User: The target is a PqqD family protein from Actinomycetota.

Target sequence: MRASSAYEIKHVRGGVAPALLADPSRVDQVEVLELESGEVVLLWDLGAADARRVVRALREELLTLEAEQFIARCRALDAQLAGGAGGLR

Starting antibody Fv, numbered sequentially along each chain: VH: QVQLVQSGAEVKKPGSSVKVSCKASGYSFNGLSTNWVRQAPGQGLEYLGIISYILESTNYNEKFKGRVTITADKSTSTAYMELSSLRSEDTAVYYCARDEVSSDTDSGPMNVWGQGTMVTVSS VL: DVVMTQSPLSLPVTLGQPASISCRSSQSFGGSDANRFLYWFQQRPGQSPRRLIYQASNRDSGVPDRFSGSGSGTDFTLKISRVEAEDVGVYYCMQTLQLPLTFGQGTKLEIK

The predicted pose of the binder on its target:
């Protein structure tokens, strides 16, 4: 099953400006939605710039990966973001 | 399944630089980050830094700030670590390590390691 | 930096007996997700490190069930229920709470 048939990425901005134009300190939310259940299966609070990069990358992967591959990568990203340490804060 | 293959051993003079490569092979590149770690002979593991592919950023251990540069080429699935202004105490085995997501049960960093690259700094 | 302190640094063990390695962090990992920040690695003689335990208590694929991890807050433990000859090597804990990532000093497990 293609990832875009099973999942969707929702970007909830912390203010009215697009993420590119927002104050760098603004916190946005990135949600991974499972379409069949309607549930948000992963949620991240990120600075606006990081949120934009994550959303762009994951939306590209929705188009190129199978559903199982996509959610496994999202869970790996979740582990990376869980502290300052899985990657970058 | 996934292998990280590093470039071969190097002998360097003090003051020079070394660049170690780390190529992912065996499947499509799907990692989120590559970390670099070194181990001096008979010593423990020491963290150098990380490149995050999805965040498009790097972070370096402040101990090495100014001497370490980490880059990557996504088209060849290869990461690089360059250490400049080499000193004898930089003699170590240098490892790349990254996440590899093959199932829901293998989460977090450094679940796949390269074979290591010995860098010897001597006059 | 978060300092990870392992105990003991040298662990001679008789084959078939249990082994226990302690790892303590200089900062609390805090919260209900604290276990997400601790990892254990094994380095057999002459080999690259291998991840054994992710997120404090989950065994990686192919790791025997005689290995188990536990702990919370600042104190974490790796246990081997019955040591086998292949378990010889150095064991490291690592924290991912903040950058730089830091390892414990290592615990060298040897057969008596």
């Amino acid at each position: 099953m293609r990832a875009s048939s099973a999942y969707e990425i929702k970007h909830v901005r912390g203010g009215v400006a697009p993420a590119l134009l927002a104050d760098p300190s603004r916190v946005d939310q990135v949600e991974v939605l499972e379409l069949e259940s309607g549930e948000v299966v992963l949620l991240w609070d990120l600075g606006a710039a990081d949120a934009r990069r994550v959303v762009r990358a994951l939306r590209e992967e929705l188009l190129t990966l199978e559903a199982e591959q996509f959610i496994a990568r999202c869970r790996a990203l979740d582990a990376q973001l869980a502290g300052g340490a899985g990657g970058l804060r | 399944q996934v292998q990280l293959v590093q470039s071969g051993a190097e002998v360097k003079k003090p003051g020079s630089s070394v660049k170690v490569s780390c190529k992912a092979s065996g499947y499509s590149f799907n990692g989120l980050s590559t970390n670099w770690v070194r181990q001096a002979p008979g010593q423990g593991l020491e963290y150098l830094g990380i490149i995050s592919y999805i965040l498009e950023s790097t972070n370096y251990n402040e101990k090495f700030k100014g001497r370490v540069t980490i880059t990557a080429d996504k088209s060849t699935s290869t990461a690089y670590m360059e250490l400049s202004s080499l000193r004898s105490e930089d003699t170590a085995v240098y490892y790349c390590a990254r996440d590899e997501v093959s199932s829901d049960t293998d989460s977090g960093p450094m679940n796949v390691w390269g074979q290591g690259t010995m860098v010897t700094v001597s006059s | 930096d978060v300092v990870m302190t392992q105990s003991p640094l040298s662990l001679p063990v008789t084959l078939g007996q249990p082994a226990s390695i302690s790892c303590r962090s200089s900062q609390s990992f805090g919260g209900s997700d604290a276990n997400r920040f601790l990892y254990w690695f094994q380095q057999r003689p002459g080999q690259s490190p291998r991840r054994l335990i992710y997120q404090a208590s989950n065994r990686d694929s192919g790791v025997p069930d005689r290995f188990s991890g536990s702990g919370s807050g600042t104190d974490f433990t790796l246990k081997i229920s019955r040591v086998e000859a292949e378990d010889v090597g150095v064991y490291y804990c690592m924290q991912t709470l903040q950058l730089p990532l830091t390892f414990g000093q290592g615990t060298k497990l040897e057969i008596k």

All structures and effects on binding here are a model's predictions, with no assay behind them.

What does light-chain F37R do?

Model: This mutant ranks far worse than the start. In CDR-L1, F37 rests against target A82 and G83, whereas with arginine the model cannot place the complex reliably. A flexible, charged side chain is probably a poor substitute for a flat ring over these small, uncharged residues.

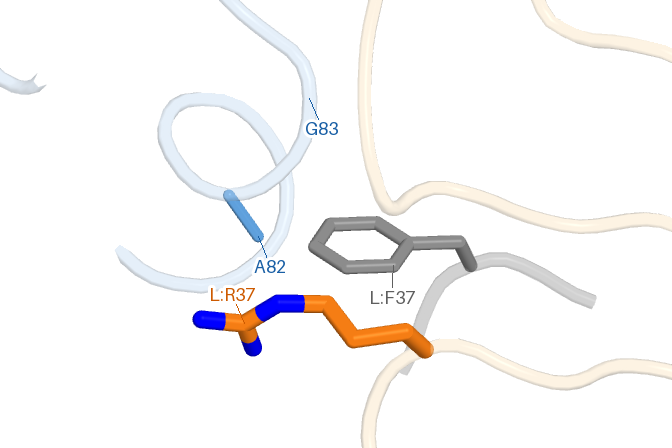
Light-chain F37R beside target A82 and G83, with the old side chain gray, the new one orange and the target's residues blue. Each close-up shows one of several predicted models, with close polar atoms joined by dashes; the description keeps to bonds found in a majority of the models.

User: What about heavy-chain V101L?

Model: Predicted binding is much weaker, so the start remains the running best. V101 in CDR-H3 sits against target A72, and the leucine mutant has no dependable binding arrangement. Both side chains are hydrophobic, which suggests that the longer one may not fit against this helix.

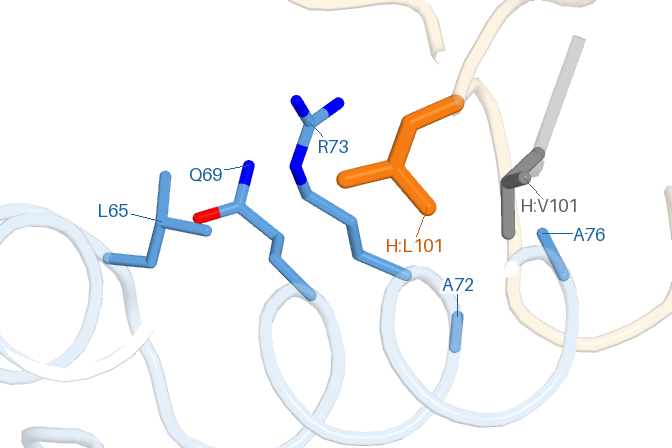
Heavy-chain V101L with target Q69, A72, R73 and A76.

User: How does heavy-chain S57R fare?

Model: It ranks better and becomes the running best. The serine in CDR-H2 only grazes target L88, while arginine reaches target D50 and forms a salt bridge. That charge pairing plausibly outweighs the loss of a contact between heavy-chain I54 and target L77.

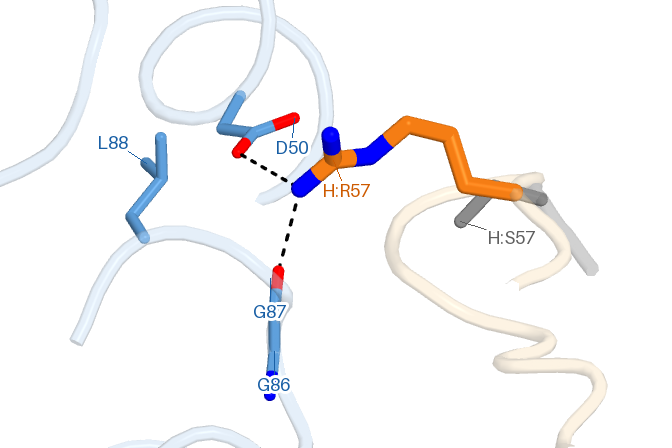
Heavy-chain S57R with target D50, G86, G87 and L88.

User: And adding heavy-chain S103I to that?

Model: The modelled interaction gets stronger, and the running best now carries both S57R and S103I. In CDR-H3, serine hardly reaches target A72, but isoleucine lies against target E68 and Q69, probably using the nonpolar stretches of their side chains. Elsewhere, heavy-chain L32 meets target Q80, heavy-chain I50 meets target G86, and heavy-chain R57 gains a hydrogen bond to the backbone of target G87.

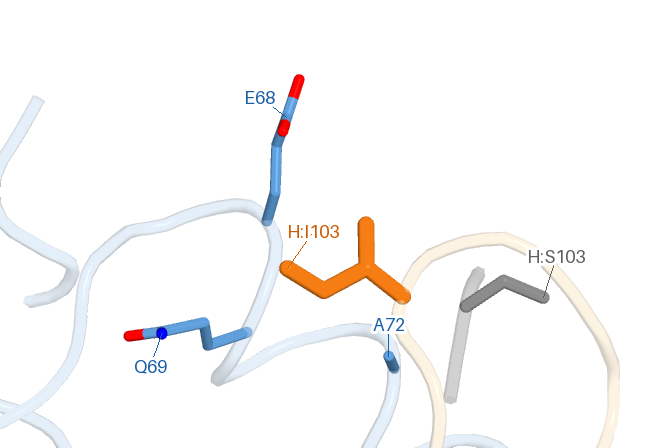
Heavy-chain S103I with target E68, Q69 and A72.

User: What happens with light-chain F37L?

Model: Predicted binding is about the same, so F37 stays. Leucine keeps the contact with target A82 but not G83, and the backbone hydrogen bond between light-chain T96 and target G84 is among the other losses. Light-chain R36 gains contact with target A82, which may compensate. An aromatic ring does not seem essential here.

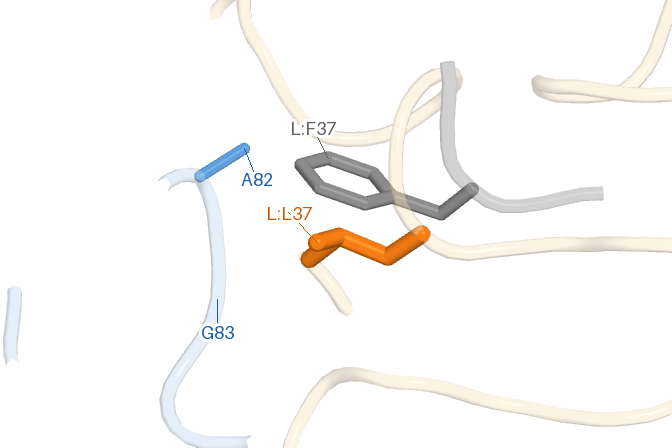
Light-chain F37L with target A82 and G83.

User: What does heavy-chain R57G do?

Model: It ranks about level with the running best, which keeps R57. Glycine gives up the salt bridge to target D50 and the hydrogen bond to target G87, and merely brushes target L88 and R89. However, heavy-chain I54 regains target L77 and heavy-chain L55 picks up target L81. Better hydrophobic packing by a more flexible loop may offset the lost polar contacts.

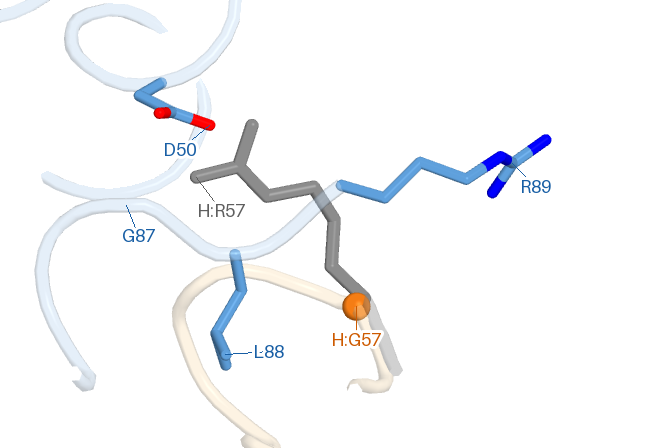
Heavy-chain R57G with target D50, G87, L88 and R89.

User: How about heavy-chain S33D?

Model: This mutation is predicted to weaken binding greatly and is dropped. S33 in CDR-H1 forms a hydrogen bond with target Q80, and with aspartate the antibody's placement becomes uncertain. One possible reason is the cost of burying a negative charge where a small, neutral hydroxyl fits.

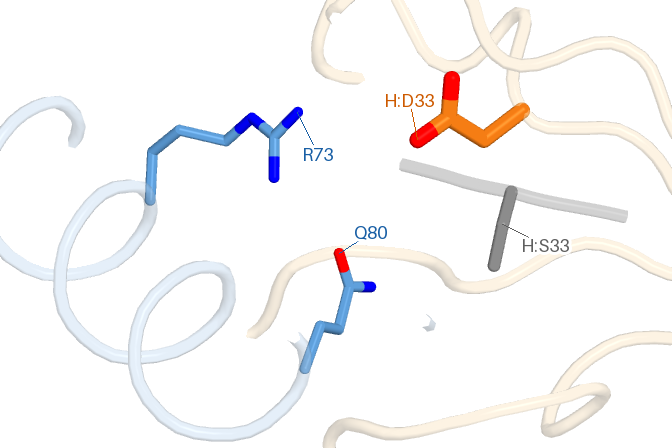
Heavy-chain S33D with target R73 and Q80.

User: And heavy-chain L55W?

Model: It ranks far worse than the running best. L55 in CDR-H2 nestles against target D50 and L88. The tryptophan mutant yields no trustworthy structure to read contacts from, though its large, rigid ring system may be too bulky for the site.

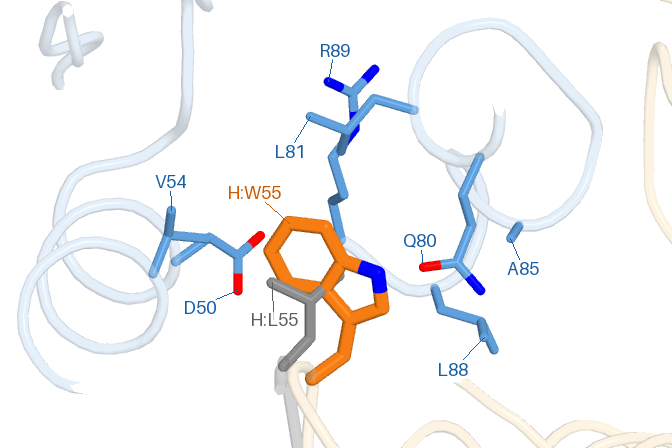
Heavy-chain L55W with target D50, V54, L81 and L88.

User: What about heavy-chain L55K?

Model: Predicted binding is far weaker, and L55 stays. Leucine's packing against target D50 and L88 gives way to a complex the model cannot settle. Lysine could in principle pair with that aspartate, but the position seems to need a nonpolar side chain more than a complementary charge.

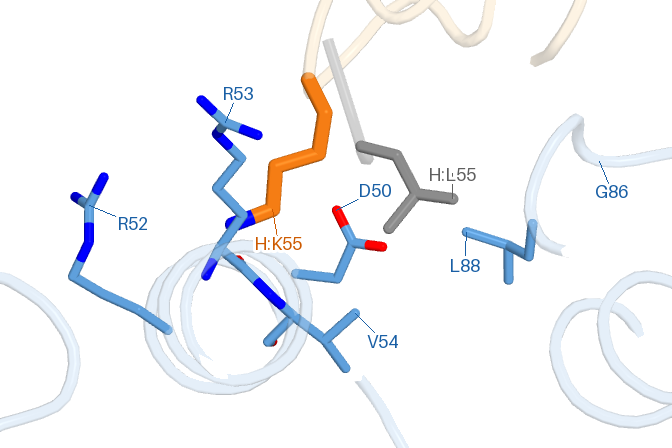
Heavy-chain L55K laid onto the earlier design's pose, with target D50, R53, V54 and L88.

User: How does heavy-chain I54W fare?

Model: The modelled interaction gets much weaker, so I54 is retained. This CDR-H2 isoleucine fits against target V54 and A57, a hydrophobic patch on a helix. No reliable arrangement emerges with tryptophan, perhaps because the patch has room only for a compact side chain.

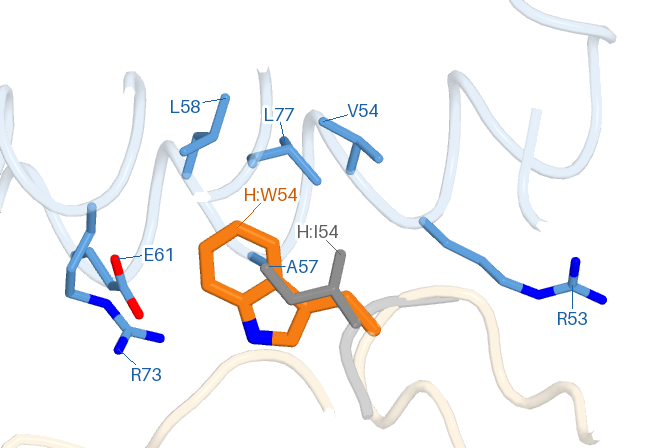
Heavy-chain I54W with target V54, A57, L58 and L77.

User: What does light-chain F37Y do?

Model: It ranks worse and is not carried forward. Tyrosine touches target A82 but loses G83. Heavy-chain L32, I50 and V101 also lose contacts, although heavy-chain R57 gains some with target L88 and R89. Since leucine also loses target G83 without a penalty, the likelier problem is tyrosine's hydroxyl, which adds polarity and length.

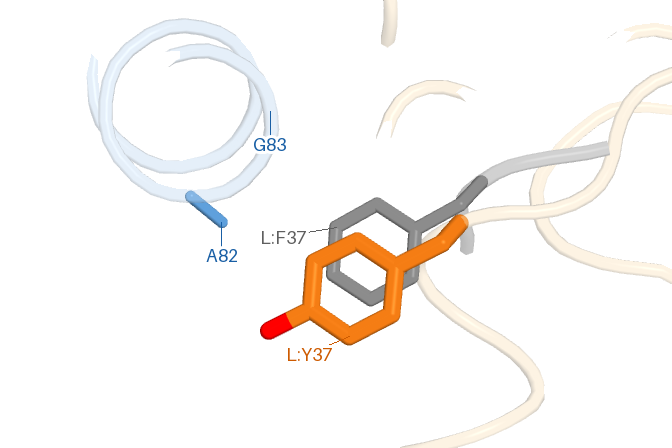
Light-chain F37Y with target A82 and G83.

User: And heavy-chain L55V?

Model: It is predicted to weaken binding, leaving the running best unchanged. Valine still meets target D50 but no longer target L88. Heavy-chain L32 and I50 lose contacts too, while heavy-chain I54 regains target L77. Taken with tryptophan and lysine, this suggests that leucine offers a suitable combination of reach, size and hydrophobicity.

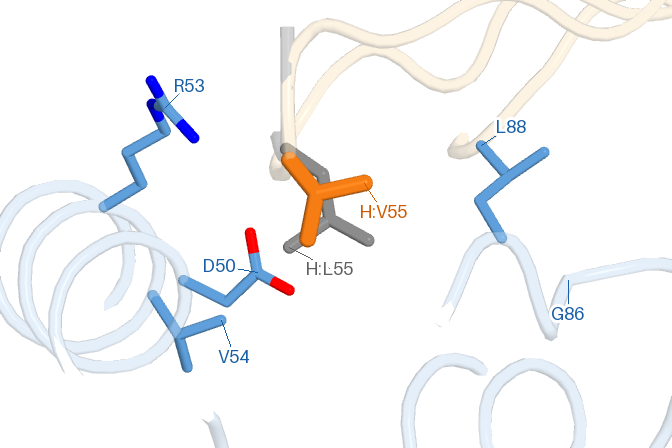
Heavy-chain L55V with target D50, V54, G86 and L88.

User: What happens with heavy-chain F29L?

Model: The modelled interaction is essentially unchanged, and F29 is kept. The CDR-H1 phenylalanine leans on target Q69, whereas leucine only skims target Q69 and R73. Heavy-chain L32, I50 and R57 also lose their respective contacts with target Q80, G86 and G87, so these interactions appear to contribute little.

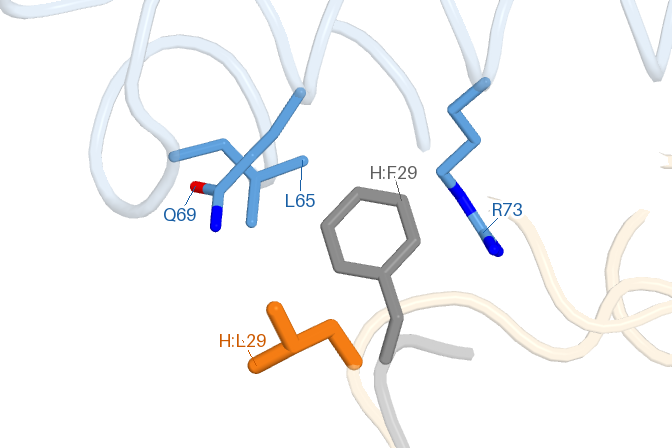
Heavy-chain F29L with target L65, Q69 and R73.

User: How about heavy-chain G108F?

Model: Predicted binding is far stronger, and G108F joins S57R and S103I in the running best. The CDR-H3 glycine makes no lasting contact, while phenylalanine lies across target A76, A79, Q80 and A85. Alanines leave a shallow, nonpolar helical surface, and the ring probably fills empty space above it.

The surroundings shift too. Target Q80 switches its hydrogen bond from heavy-chain S33 to heavy-chain S52, heavy-chain L55 reaches target L81, and heavy-chain R57 bonds to the backbone of target G86. Heavy-chain L32 and I50 give up some packing.

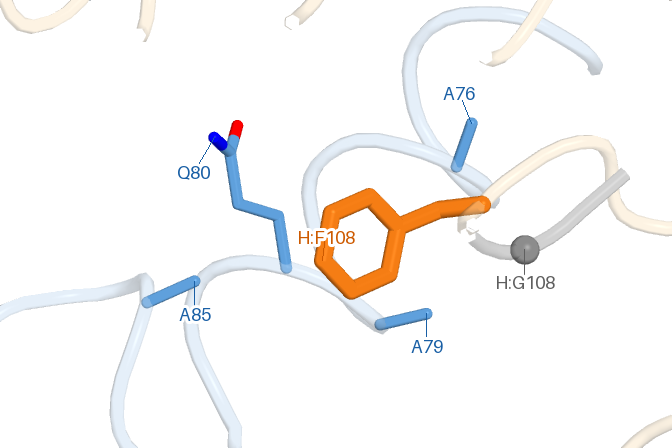
Heavy-chain G108F with target A76, A79, Q80 and A85.

User: What does heavy-chain S102D do?

Model: It ranks about the same as the running best and is not adopted. Serine and aspartate alike make only glancing contact with target A72. This CDR-H3 side chain probably faces solvent, where a charge is easily accommodated.

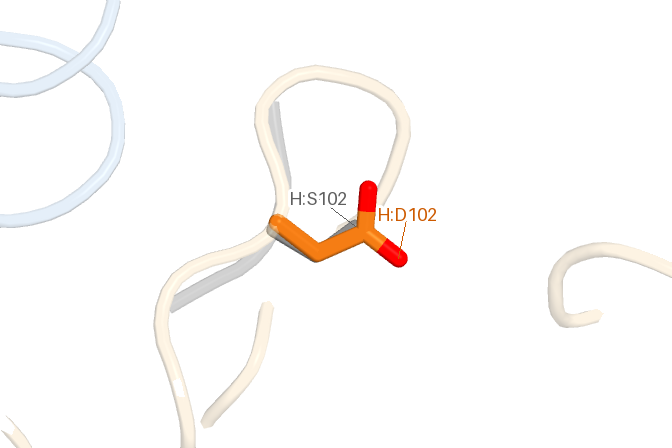
Heavy-chain S102D, with no target residue near enough to be drawn.

User: And heavy-chain S52K?

Model: The modelled interaction gets weaker, so S52 stays. In CDR-H2, lysine replaces serine's hydrogen bond to target Q80 with packing against target Q80 and A85. Heavy-chain S33 takes over that bond, but other losses include heavy-chain F108's contact with target A85 and heavy-chain R57's bond to target G86. The long, charged side chain may crowd its neighbours.

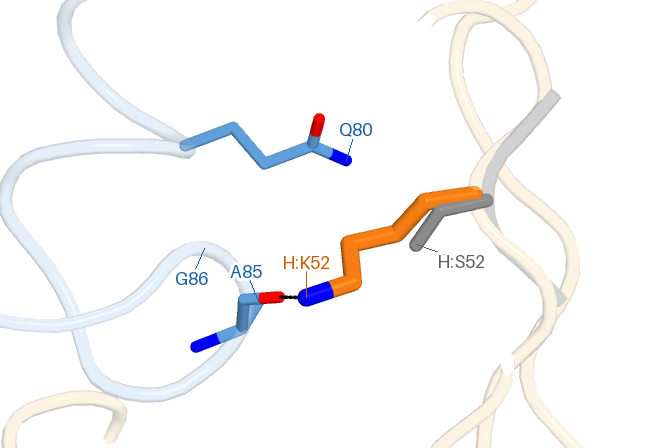
Heavy-chain S52K with target Q80, A85 and G86.

User: How does heavy-chain N30Y fare?

Model: Predicted binding hardly changes, and N30 remains. This CDR-H1 residue forms its hydrogen bond to target R73 through the backbone, and tyrosine preserves it. The ring adds packing against target L65 and R73, and the contacts do not explain why that brings no gain.

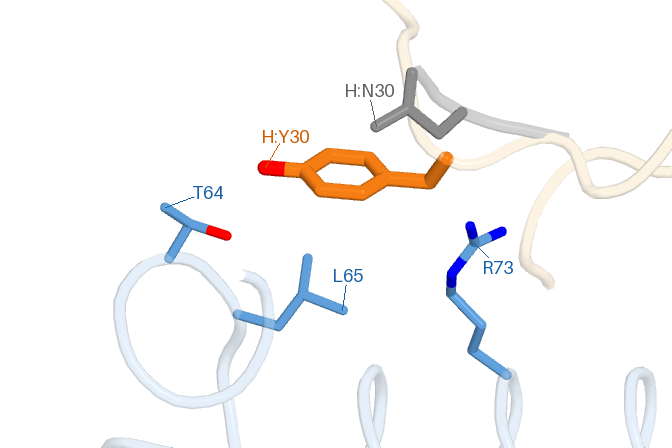
Heavy-chain N30Y with target T64, L65 and R73.

User: What about light-chain L99S?

Model: It ranks roughly level with the running best, which keeps L99. In CDR-L3, leucine covers target G84 and A85, while serine scarcely reaches G84. Heavy-chain R57 also loses its bond to target G86. New contacts may compensate, as heavy-chain I50 meets target A85, heavy-chain L55 meets target L88 and heavy-chain S33 bonds to target Q80.

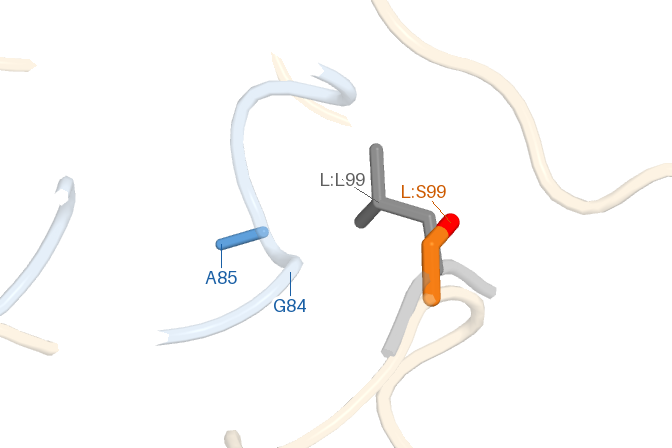
Light-chain L99S with target G84 and A85.

User: Which design ranks best overall?

Model: It is the mutant carrying heavy-chain S57R, S103I and G108F, which ranks far better than the start and has a confidently predicted interface.

Its sequence: VH: QVQLVQSGAEVKKPGSSVKVSCKASGYSFNGLSTNWVRQAPGQGLEYLGIISYILERTNYNEKFKGRVTITADKSTSTAYMELSSLRSEDTAVYYCARDEVSIDTDSFPMNVWGQGTMVTVSS VL: DVVMTQSPLSLPVTLGQPASISCRSSQSFGGSDANRFLYWFQQRPGQSPRRLIYQASNRDSGVPDRFSGSGSGTDFTLKISRVEAEDVGVYYCMQTLQLPLTFGQGTKLEIK

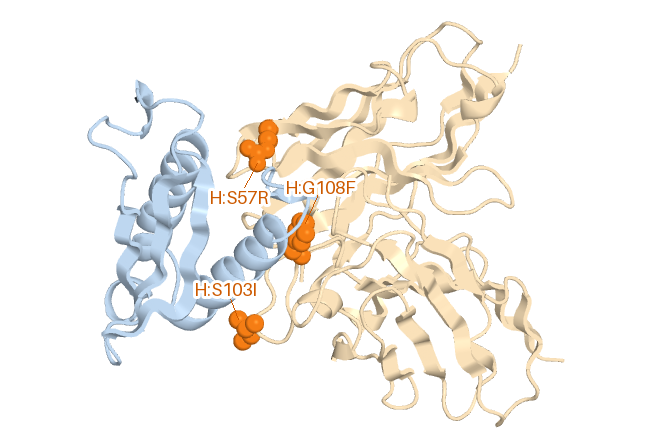
The whole final complex, with the target pale blue, the antibody pale orange and the side chains that differ from the start as orange spheres.

User: What does this target want from a binder?

Model: The predictions favor well-fitted hydrophobic side chains against its helices. The largest gain comes from an aromatic ring at heavy-chain 108, over target A76, A79, Q80 and A85, and isoleucine at heavy-chain 103 helps beside target E68. Heavy-chain I54, L55 and V101 are favored as aliphatic residues of their present size, while light-chain 37 accepts phenylalanine or leucine against target A82.

For polar contacts, the predictions favor small, neutral serines at heavy-chain 33 and 52 near target Q80. Arginine at heavy-chain 57 pairs with target D50, although glycine ranks similarly. The final model also has salt bridges from heavy-chain E56 to target R53 and from light-chain R36 to target D78, plus backbone hydrogen bonds from light-chain T96 and L97 to target G84, but no mutant tests those positions directly.

Heavy-chain 29, 30 and 102 and light-chain 99 tolerate the mutations tried. The predictions argue against extra bulk at heavy-chain 54, 55 and 101, valine at heavy-chain 55, lysine at heavy-chain 52 or 55, aspartate at heavy-chain 33, and arginine or tyrosine at light-chain 37. They favor adding bulk where a small residue leaves target surface uncovered, and preserving size and polarity where the fit is already close.